Side-chain swaps in a minibinder against a BspA family leucine-rich repeat surface protein

The target, from Mycoplasma struthionis: MYQTGRNFAGMFLGSDFNKPIAKWNMTKAKNLSYMFGTVYHEMWSAFNQDISKWNVSNVENFAGMFSGTKFNQDISGWDVSSGKNFSYMFANGYFFNKNLNNWNVSNGKDFSNMFYETFGFDPQSTENWRVKPEANIDSMFSERQGNNYPNWYKKRGSN

The starting binder: MKLKKIEEYLSDYPPEDVAQILEGLESVVKNLGLSPKEAFALLARAFGFKEEDGIDKEDAIEFFEENKDKYGEKAAEIVEKVLR

Computed backbone of the complex, before any changes:
């Protein structure tokens, strides 16, 4: 249905959008920041459509894409290798619990708050990640997840 | 009546989405060590149950047990496990 744009930043931010969009052509997309998230107050956005088949291989900016959503679809098959900004991608997305160990995040520059208050998420699901030493990982996980941090995150030693 | 209300609240979601949200909720309960009361509060918040409808955790348990054909046995197992 909807087209071949490059920039989808904030398209459904703060809305309760949850309609089928699996067939959208995302091949040219560069920026998905805050596409489905909410910055509001006390509620989660309803968005949880199965977008596992989206081609996100050219996306550079995932910041806040699912922040504050109920999203829990299996996107472990996404090619995120062009991703540079992952900050807040799942922040306050309580229910997201999929294993992301197969993601290639080696171009990532900003992971700050990526899983902050993502309480269903297991940080060991990133154990295989190769995160650049200079990348920002501030508050990538909540303190309540601290007993389960991946080894690479513990070795960075910020606490 | 309360089971009918639960059905109405869930009708905005495909059944498979309800199941996936419940799988995530199970992880939250486990990771944070939530009590059954806290787990029900989280479930009610996730699906928008209003307090005035008087739905409690036993209603939710019964609903998913009776509707296994729609939401699956796993959903019923999760709800029983986290709310009991």
């Amino acid at each position: 249905m909807y087209q071949t744009g490059r920039n989808f930043a904030g398209m459904f931010l703060g809305s309760d959008f949850n309609k089928p969009i699996a067939k959208w052509n995302m091949t040219k997309a560069k920026n998905l920041s805050y596409m489905f998230g909410t910055v509001y107050h006390e509620m989660w956005s309803a968005f949880n459509q199965d977008i596992s088949k989206w081609n996100v291989s050219n996306v550079e900016n995932f910041a806040g894409m699912f922040s504050g959503t109920k999203f829990n679809q299996d996107i472990s098959g996404w090619d995120v290798s062009s991703g540079k900004n992952f900050s807040y991608m799942f922040a306050n997305g309580y229910f997201f619990n999929k294993n992301l160990n197969n993601w290639n995040v080696s171009n990532g520059k900003d992971f700050s708050n990526m899983f902050y208050e993502t309480f269903g998420f297991d940080p060991q699901s990133t154990e295989n990640w190769r995160v650049k030493p200079e990348a920002n990982i501030d508050s990538m996980f909540s303190e309540r997840q601290g007993n389960n941090y991946p080894n690479w995150y513990k070795k960075r030693g910020s606490n | 009546m309360k089971l009918k209300k639960i059905e109405e609240y869930l009708s905005d979601y495909p059944p498979e989405d309800v199941a996936q949200i419940l799988e995530g909720l199970e992880s939250v309960v486990k990771n944070l060590g939530l009590s059954p009361k806290e787990a029900f509060a989280l479930l009610a918040r996730a699906f928008g149950f209003k307090e005035e409808d008087g739905i409690d955790k036993e209603d939710a348990i019964e609903f998913f047990e009776e509707n296994k054909d729609k939401y699956g046995e796993k959903a019923a197992e999760i709800v029983e496990k986290v709310l009991r």

All structures and outcomes here come from computation, and none has been measured in an assay.

1. Q: If we make D17Q+E23N in the binder's second helix, do we lose predicted affinity? A: No, we gain it. Q17 keeps the contact D17 has with target N48 and adds a hydrogen bond to target N18. N23 retains the backbone hydrogen bond to target N97 and adds a side-chain one. Nearby, binder Q20 switches its hydrogen bond from target Q73 to K98. Amides can both donate and accept hydrogen bonds, which may suit these asparagine-rich loops better than acids do, though neither swap can be credited alone. Both carry forward.

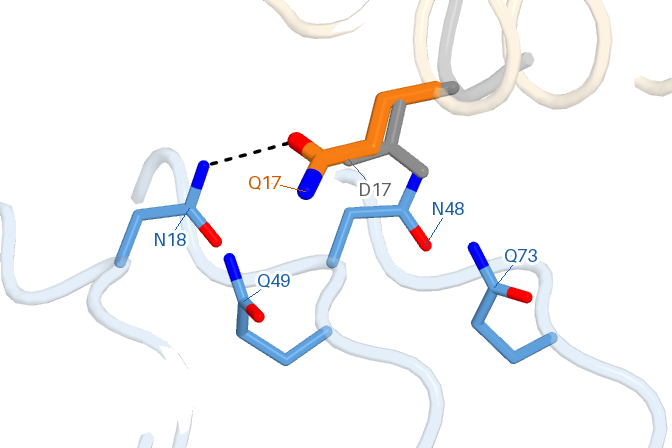
D17Q near target N18 and N48, with the old side chain in gray, the new one in orange and target residues in blue. Here and below, any dashes link polar atoms that lie close in one sampled model; the discussion ignores those that don't recur across predictions.

2. Q: Does Q17L improve predicted binding, or is it a liability? A: It's a serious liability. Leucine still touches target N48 but cannot hydrogen-bond to N18, suggesting that this position needs polar chemistry as well as bulk. Q17 stays.

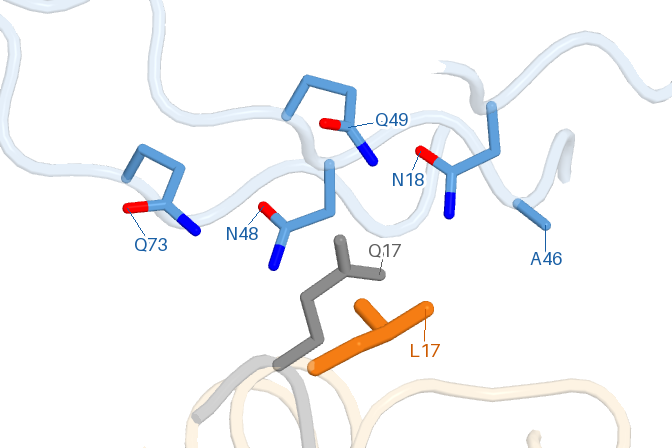
Q17L beside target N18, N48 and Q49.

3. Q: Is the I21A+V28L variant predicted to be a weaker or stronger partner for the target? A: Much weaker, it appears. In the best design so far, these second-helix residues lie against the target, I21 on K70 and V28 on Y94 and F119. The variant cannot be placed reliably. Alanine may leave a gap, or leucine may crowd the aromatic rings. Neither is kept.

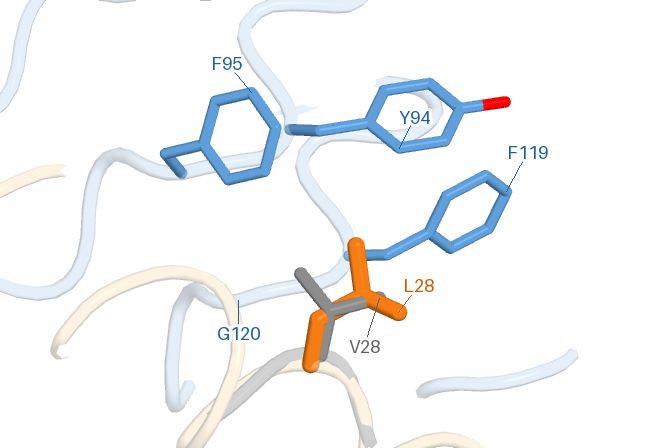
V28L laid onto the earlier design's pose, with target Y94, F95 and F119.

4. Q: If we make R45K in the third helix, does predicted affinity fall? A: No, it rises. Both side chains rest against target W44, and lysine also hydrogen-bonds to the backbone of target E42. Its slimmer tip may fit more easily, but arginine makes that same bond in the starting design, so the explanation is tentative. K45 carries forward.

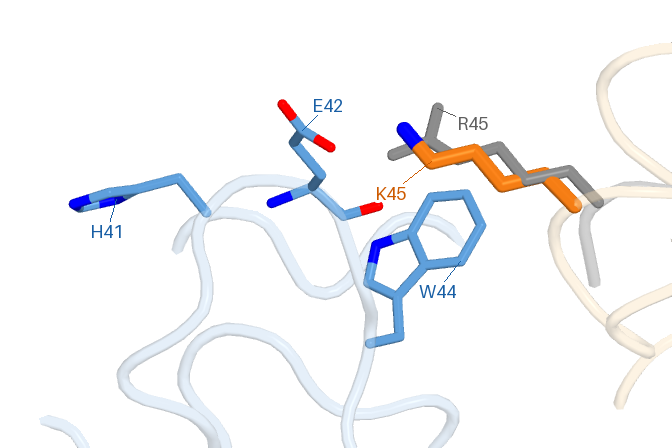
R45K alongside target E42 and W44.

5. Q: Does Y13D+V28M help or hurt modelled binding? A: It hurts badly. In the binder's loop, the short aspartate loses the hydrogen bond from Y13 to target K70. M28 reaches target F95 as well as Y94 and F119, and binder I21 also meets F95. However, binder L25 loses F95, and binder L42 loses both W44 and F95. Either the missing bond or the disturbed packing could be responsible. Both swaps are dropped.

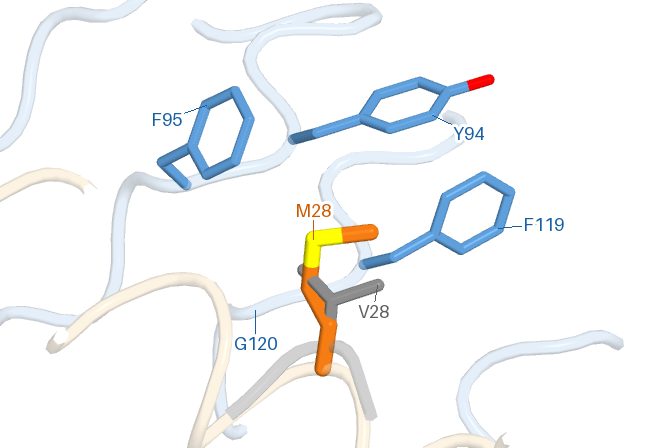
V28M among target Y94, F95 and F119.

6. Q: Is the Q17K+L32V variant a weaker or stronger partner in the prediction? A: Far weaker, it appears. The binder settles in a different pose. Position 17 leaves target N18 and N48 for H41, while position 32, in the same helix, leaves target F119 and R144 for A9, G10 and Y34. A positive charge at one end or a shorter side chain at the other may undermine the original fit. Q17 and L32 stay.

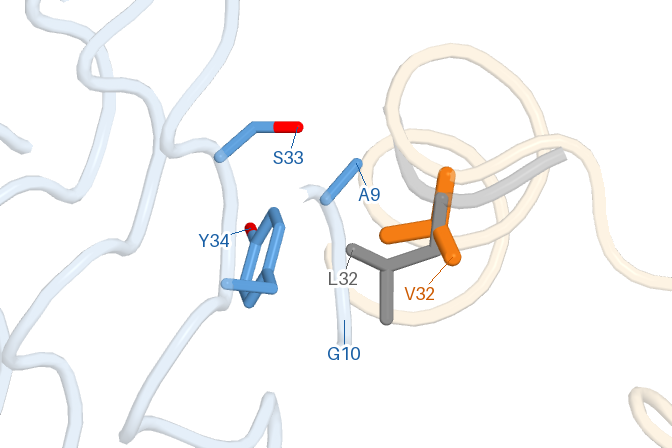
L32V near target A9, G10 and Y34, with the old binder laid onto the new pose.

7. Q: If we make N31R in the second helix, do we lose predicted affinity? A: No, it is about the same. N31 hydrogen-bonds to the target backbone at F119 and G120. Arginine instead lies along target G120, F121 and D122, hydrogen-bonds to the F121 backbone and to N147, and forms a salt bridge with D122. These gains may merely offset the lost bonds and the cost of ordering a long side chain. N31 stays.

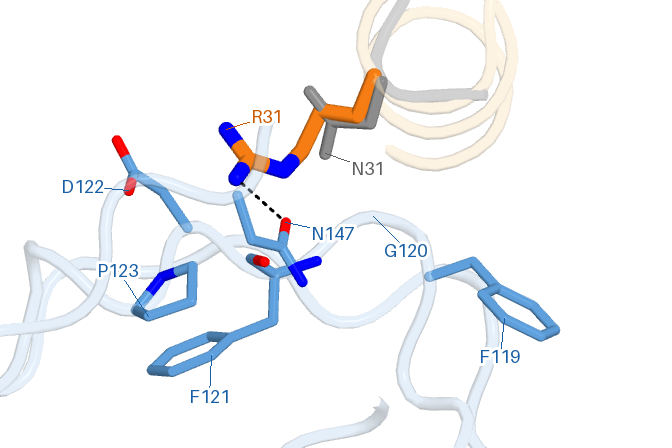
N31R with target F119, G120, F121, D122 and N147.

8. Q: Does Q20H+N31M improve computed binding, or is it a liability? A: It's a major liability, and no dependable pose emerges. Binder Q20 ordinarily makes a backbone hydrogen bond with target N72 and a side-chain bond to K98. Histidine may not reproduce that geometry, and methionine lacks the polar groups that both asparagine and arginine use at position 31. The blame cannot be divided, and both are discarded.

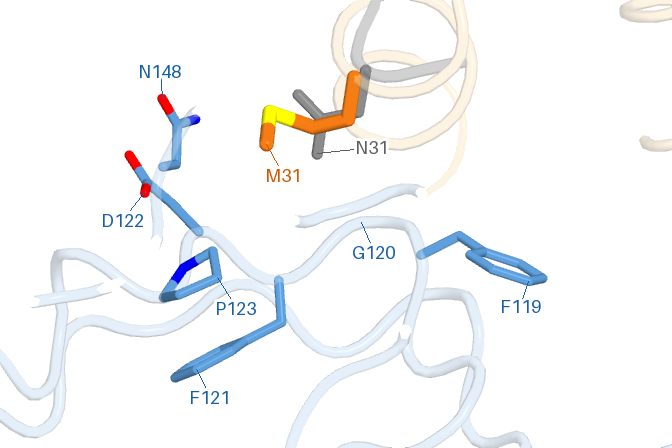
N31M near target F119, G120 and F121.

9. Q: Is the V28K variant expected to be a weaker or stronger partner? A: Much weaker, it appears. Its position on the target becomes uncertain. Valine offers a compact, nonpolar surface to target Y94 and F119, whereas lysine probably forces a long, charged chain into that space. V28 stays.

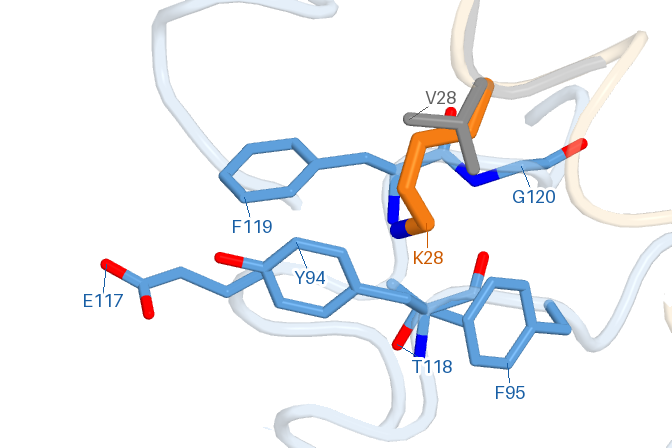
V28K laid onto the earlier design's pose, near target Y94, F95 and F119.

10. Q: If we make F47R in the third helix, do we lose predicted affinity? A: Yes, it falls sharply. The variant has no reliable placement, yet F47 makes no lasting contact with the target, so contacts do not explain this. The phenylalanine may support the binder's own fold, and it is retained.

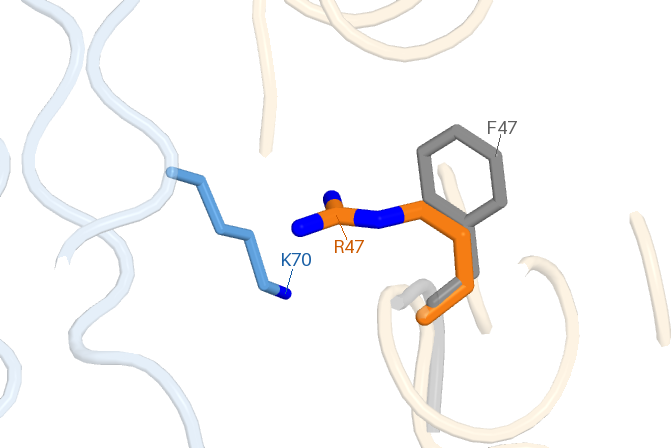
F47R laid onto the earlier design's pose, with target K70.

11. Q: Does V28M+L32M benefit predicted binding, or set it back? A: It sets it far back. M32 keeps the leucine's contacts with target F119 and R144. As in candidate 5, M28 and binder I21 reach target F95, while binder L25 loses F95 and binder L42 loses W44 and F95. The repetition suggests that M28 displaces useful packing, although it is never tried alone. Neither swap is kept.

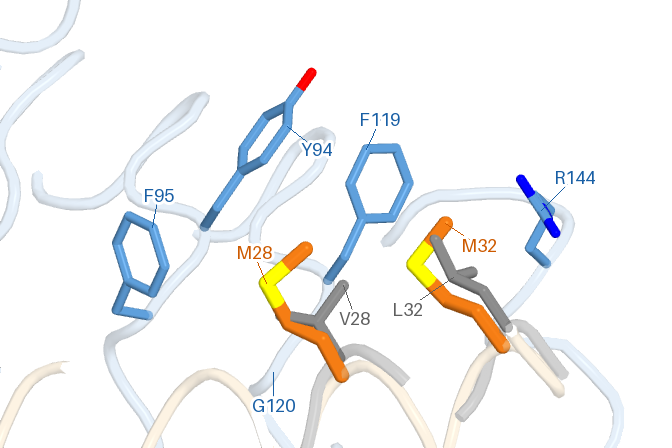
V28M+L32M with target Y94, F95, F119 and R144.

12. Q: Does the S27V+L32I variant model as a weaker or stronger partner? A: Far weaker, it appears, with no trustworthy pose. In the second helix, S27 hydrogen-bonds to target N97 and sits against G120, and valine removes its hydroxyl. Isoleucine branches closer to the backbone than leucine and may fit target F119 and R144 less well. Either could matter, and both are dropped.

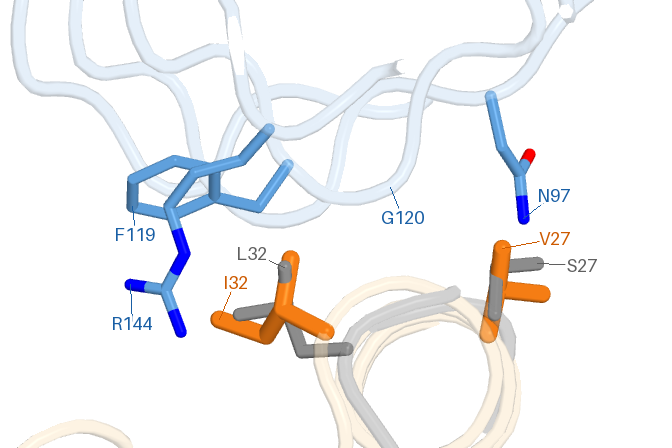
S27V+L32I near target N97, F119, G120 and R144.

13. Q: If we make Q17R+L32T, is predicted affinity lost? A: Yes, a great deal. The pose shifts, taking R17 from target N18 and N48 to H41, and T32 from target F119 and R144 to A9 and Y34. Like candidate 6, this pairs a positive charge at 17 with a small branched residue at 32, so the two effects remain entangled. The best design so far stands.

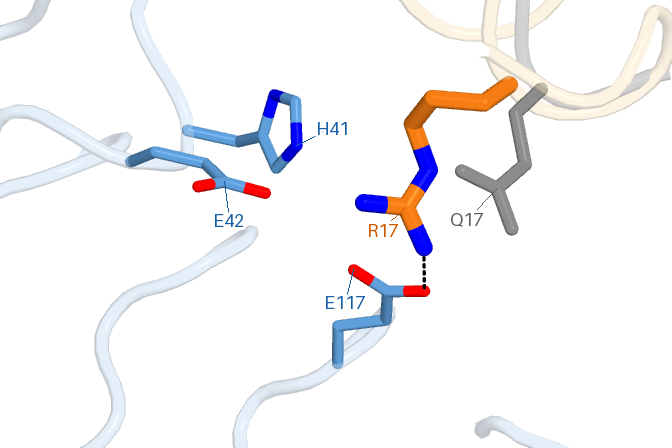
Q17R near target H41 and E42, with the old binder laid onto the new pose.

14. Q: Does Q20Y improve predicted binding, or is it a liability? A: It's a large liability. The binder can no longer be positioned with confidence. Together with candidate 8, this suggests that a rigid ring fits poorly where flexible glutamine meets target N72 and K98. Q20 stays.

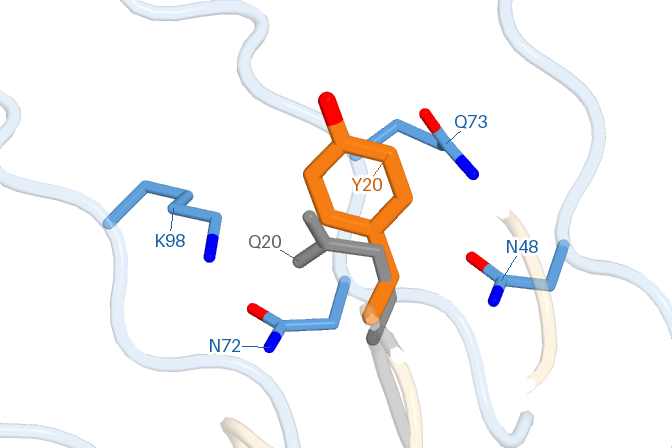
Q20Y beside target N72, Q73 and K98.

15. Q: Is the I21L+N23S variant predicted to be a weaker or stronger partner? A: Stronger, it appears. L21 keeps the contact with target K70 and also reaches F95, while S23 preserves both the backbone and side-chain hydrogen bonds to target N97. The added nonpolar contact is a plausible cause, though the swaps arrive together. Both carry forward.

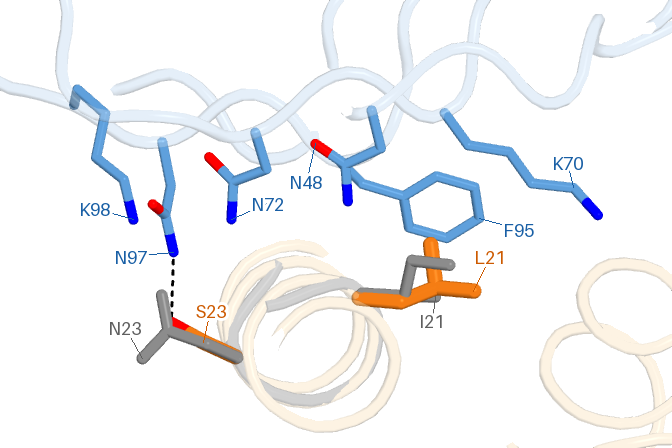
I21L+N23S with target K70, F95 and N97.

16. Q: If we make D12Q+S23N, do we lose predicted affinity? A: No, it is essentially kept. Binder position 12, in a loop, has no stable target contact as either residue. N23 holds the bonds to target N97 and adds one to K98, without evident benefit. This hints that L21 matters more than S23 in candidate 15, but D12Q prevents a clean comparison. D12 and S23 stay.

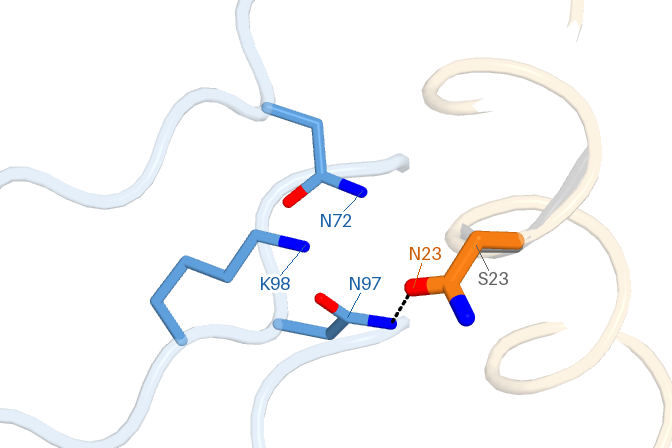
S23N near target N97 and K98.

The best design overall is candidate 15, carrying D17Q+I21L+E23S+R45K. It has a confidently modelled interface and is predicted to bind far better than the start.

Its sequence: MKLKKIEEYLSDYPPEQVAQLLSGLESVVKNLGLSPKEAFALLAKAFGFKEEDGIDKEDAIEFFEENKDKYGEKAAEIVEKVLR

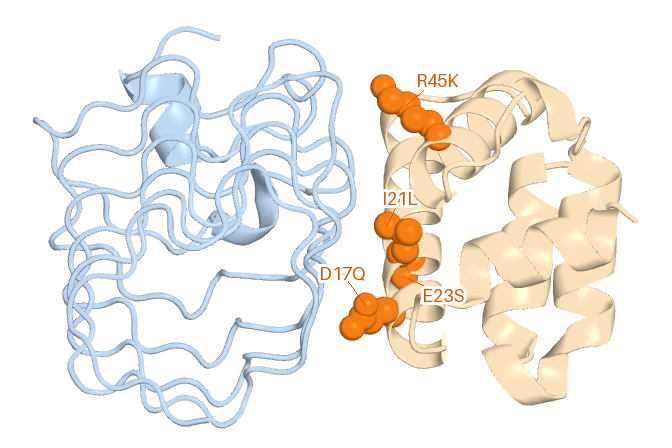
The final complex, with the target in pale blue, the binder in pale orange and side chains that differ from the start as orange spheres.

For this target, the predictions favor nonpolar side chains over the aromatic loop residues W44, Y94, F95 and F119. The binder supplies these through L21, L25, a compact V28, L32, L42 and A46, with K45 also lying against target W44.

Around that patch, they favor neutral hydrogen-bonding residues on the binder: Q17 for target N18 and N48, Q20 for target N72 and K98, serine or asparagine at 23 and serine at 27 for target N97, and N31 for the target backbone at F119 and G120, with arginine tolerated there. Binder Y13 and the A46 backbone bond to target K70.

They disfavor leucine at binder position 17, tyrosine at 20, lysine at 28 and arginine in place of F47. On the less certain evidence of paired swaps, they also argue against positive charge at 17, histidine at 20, larger nonpolar residues at 28, shrinking 21, replacing L32, and giving up the side-chain hydrogen bonds at 13, 27 or 31.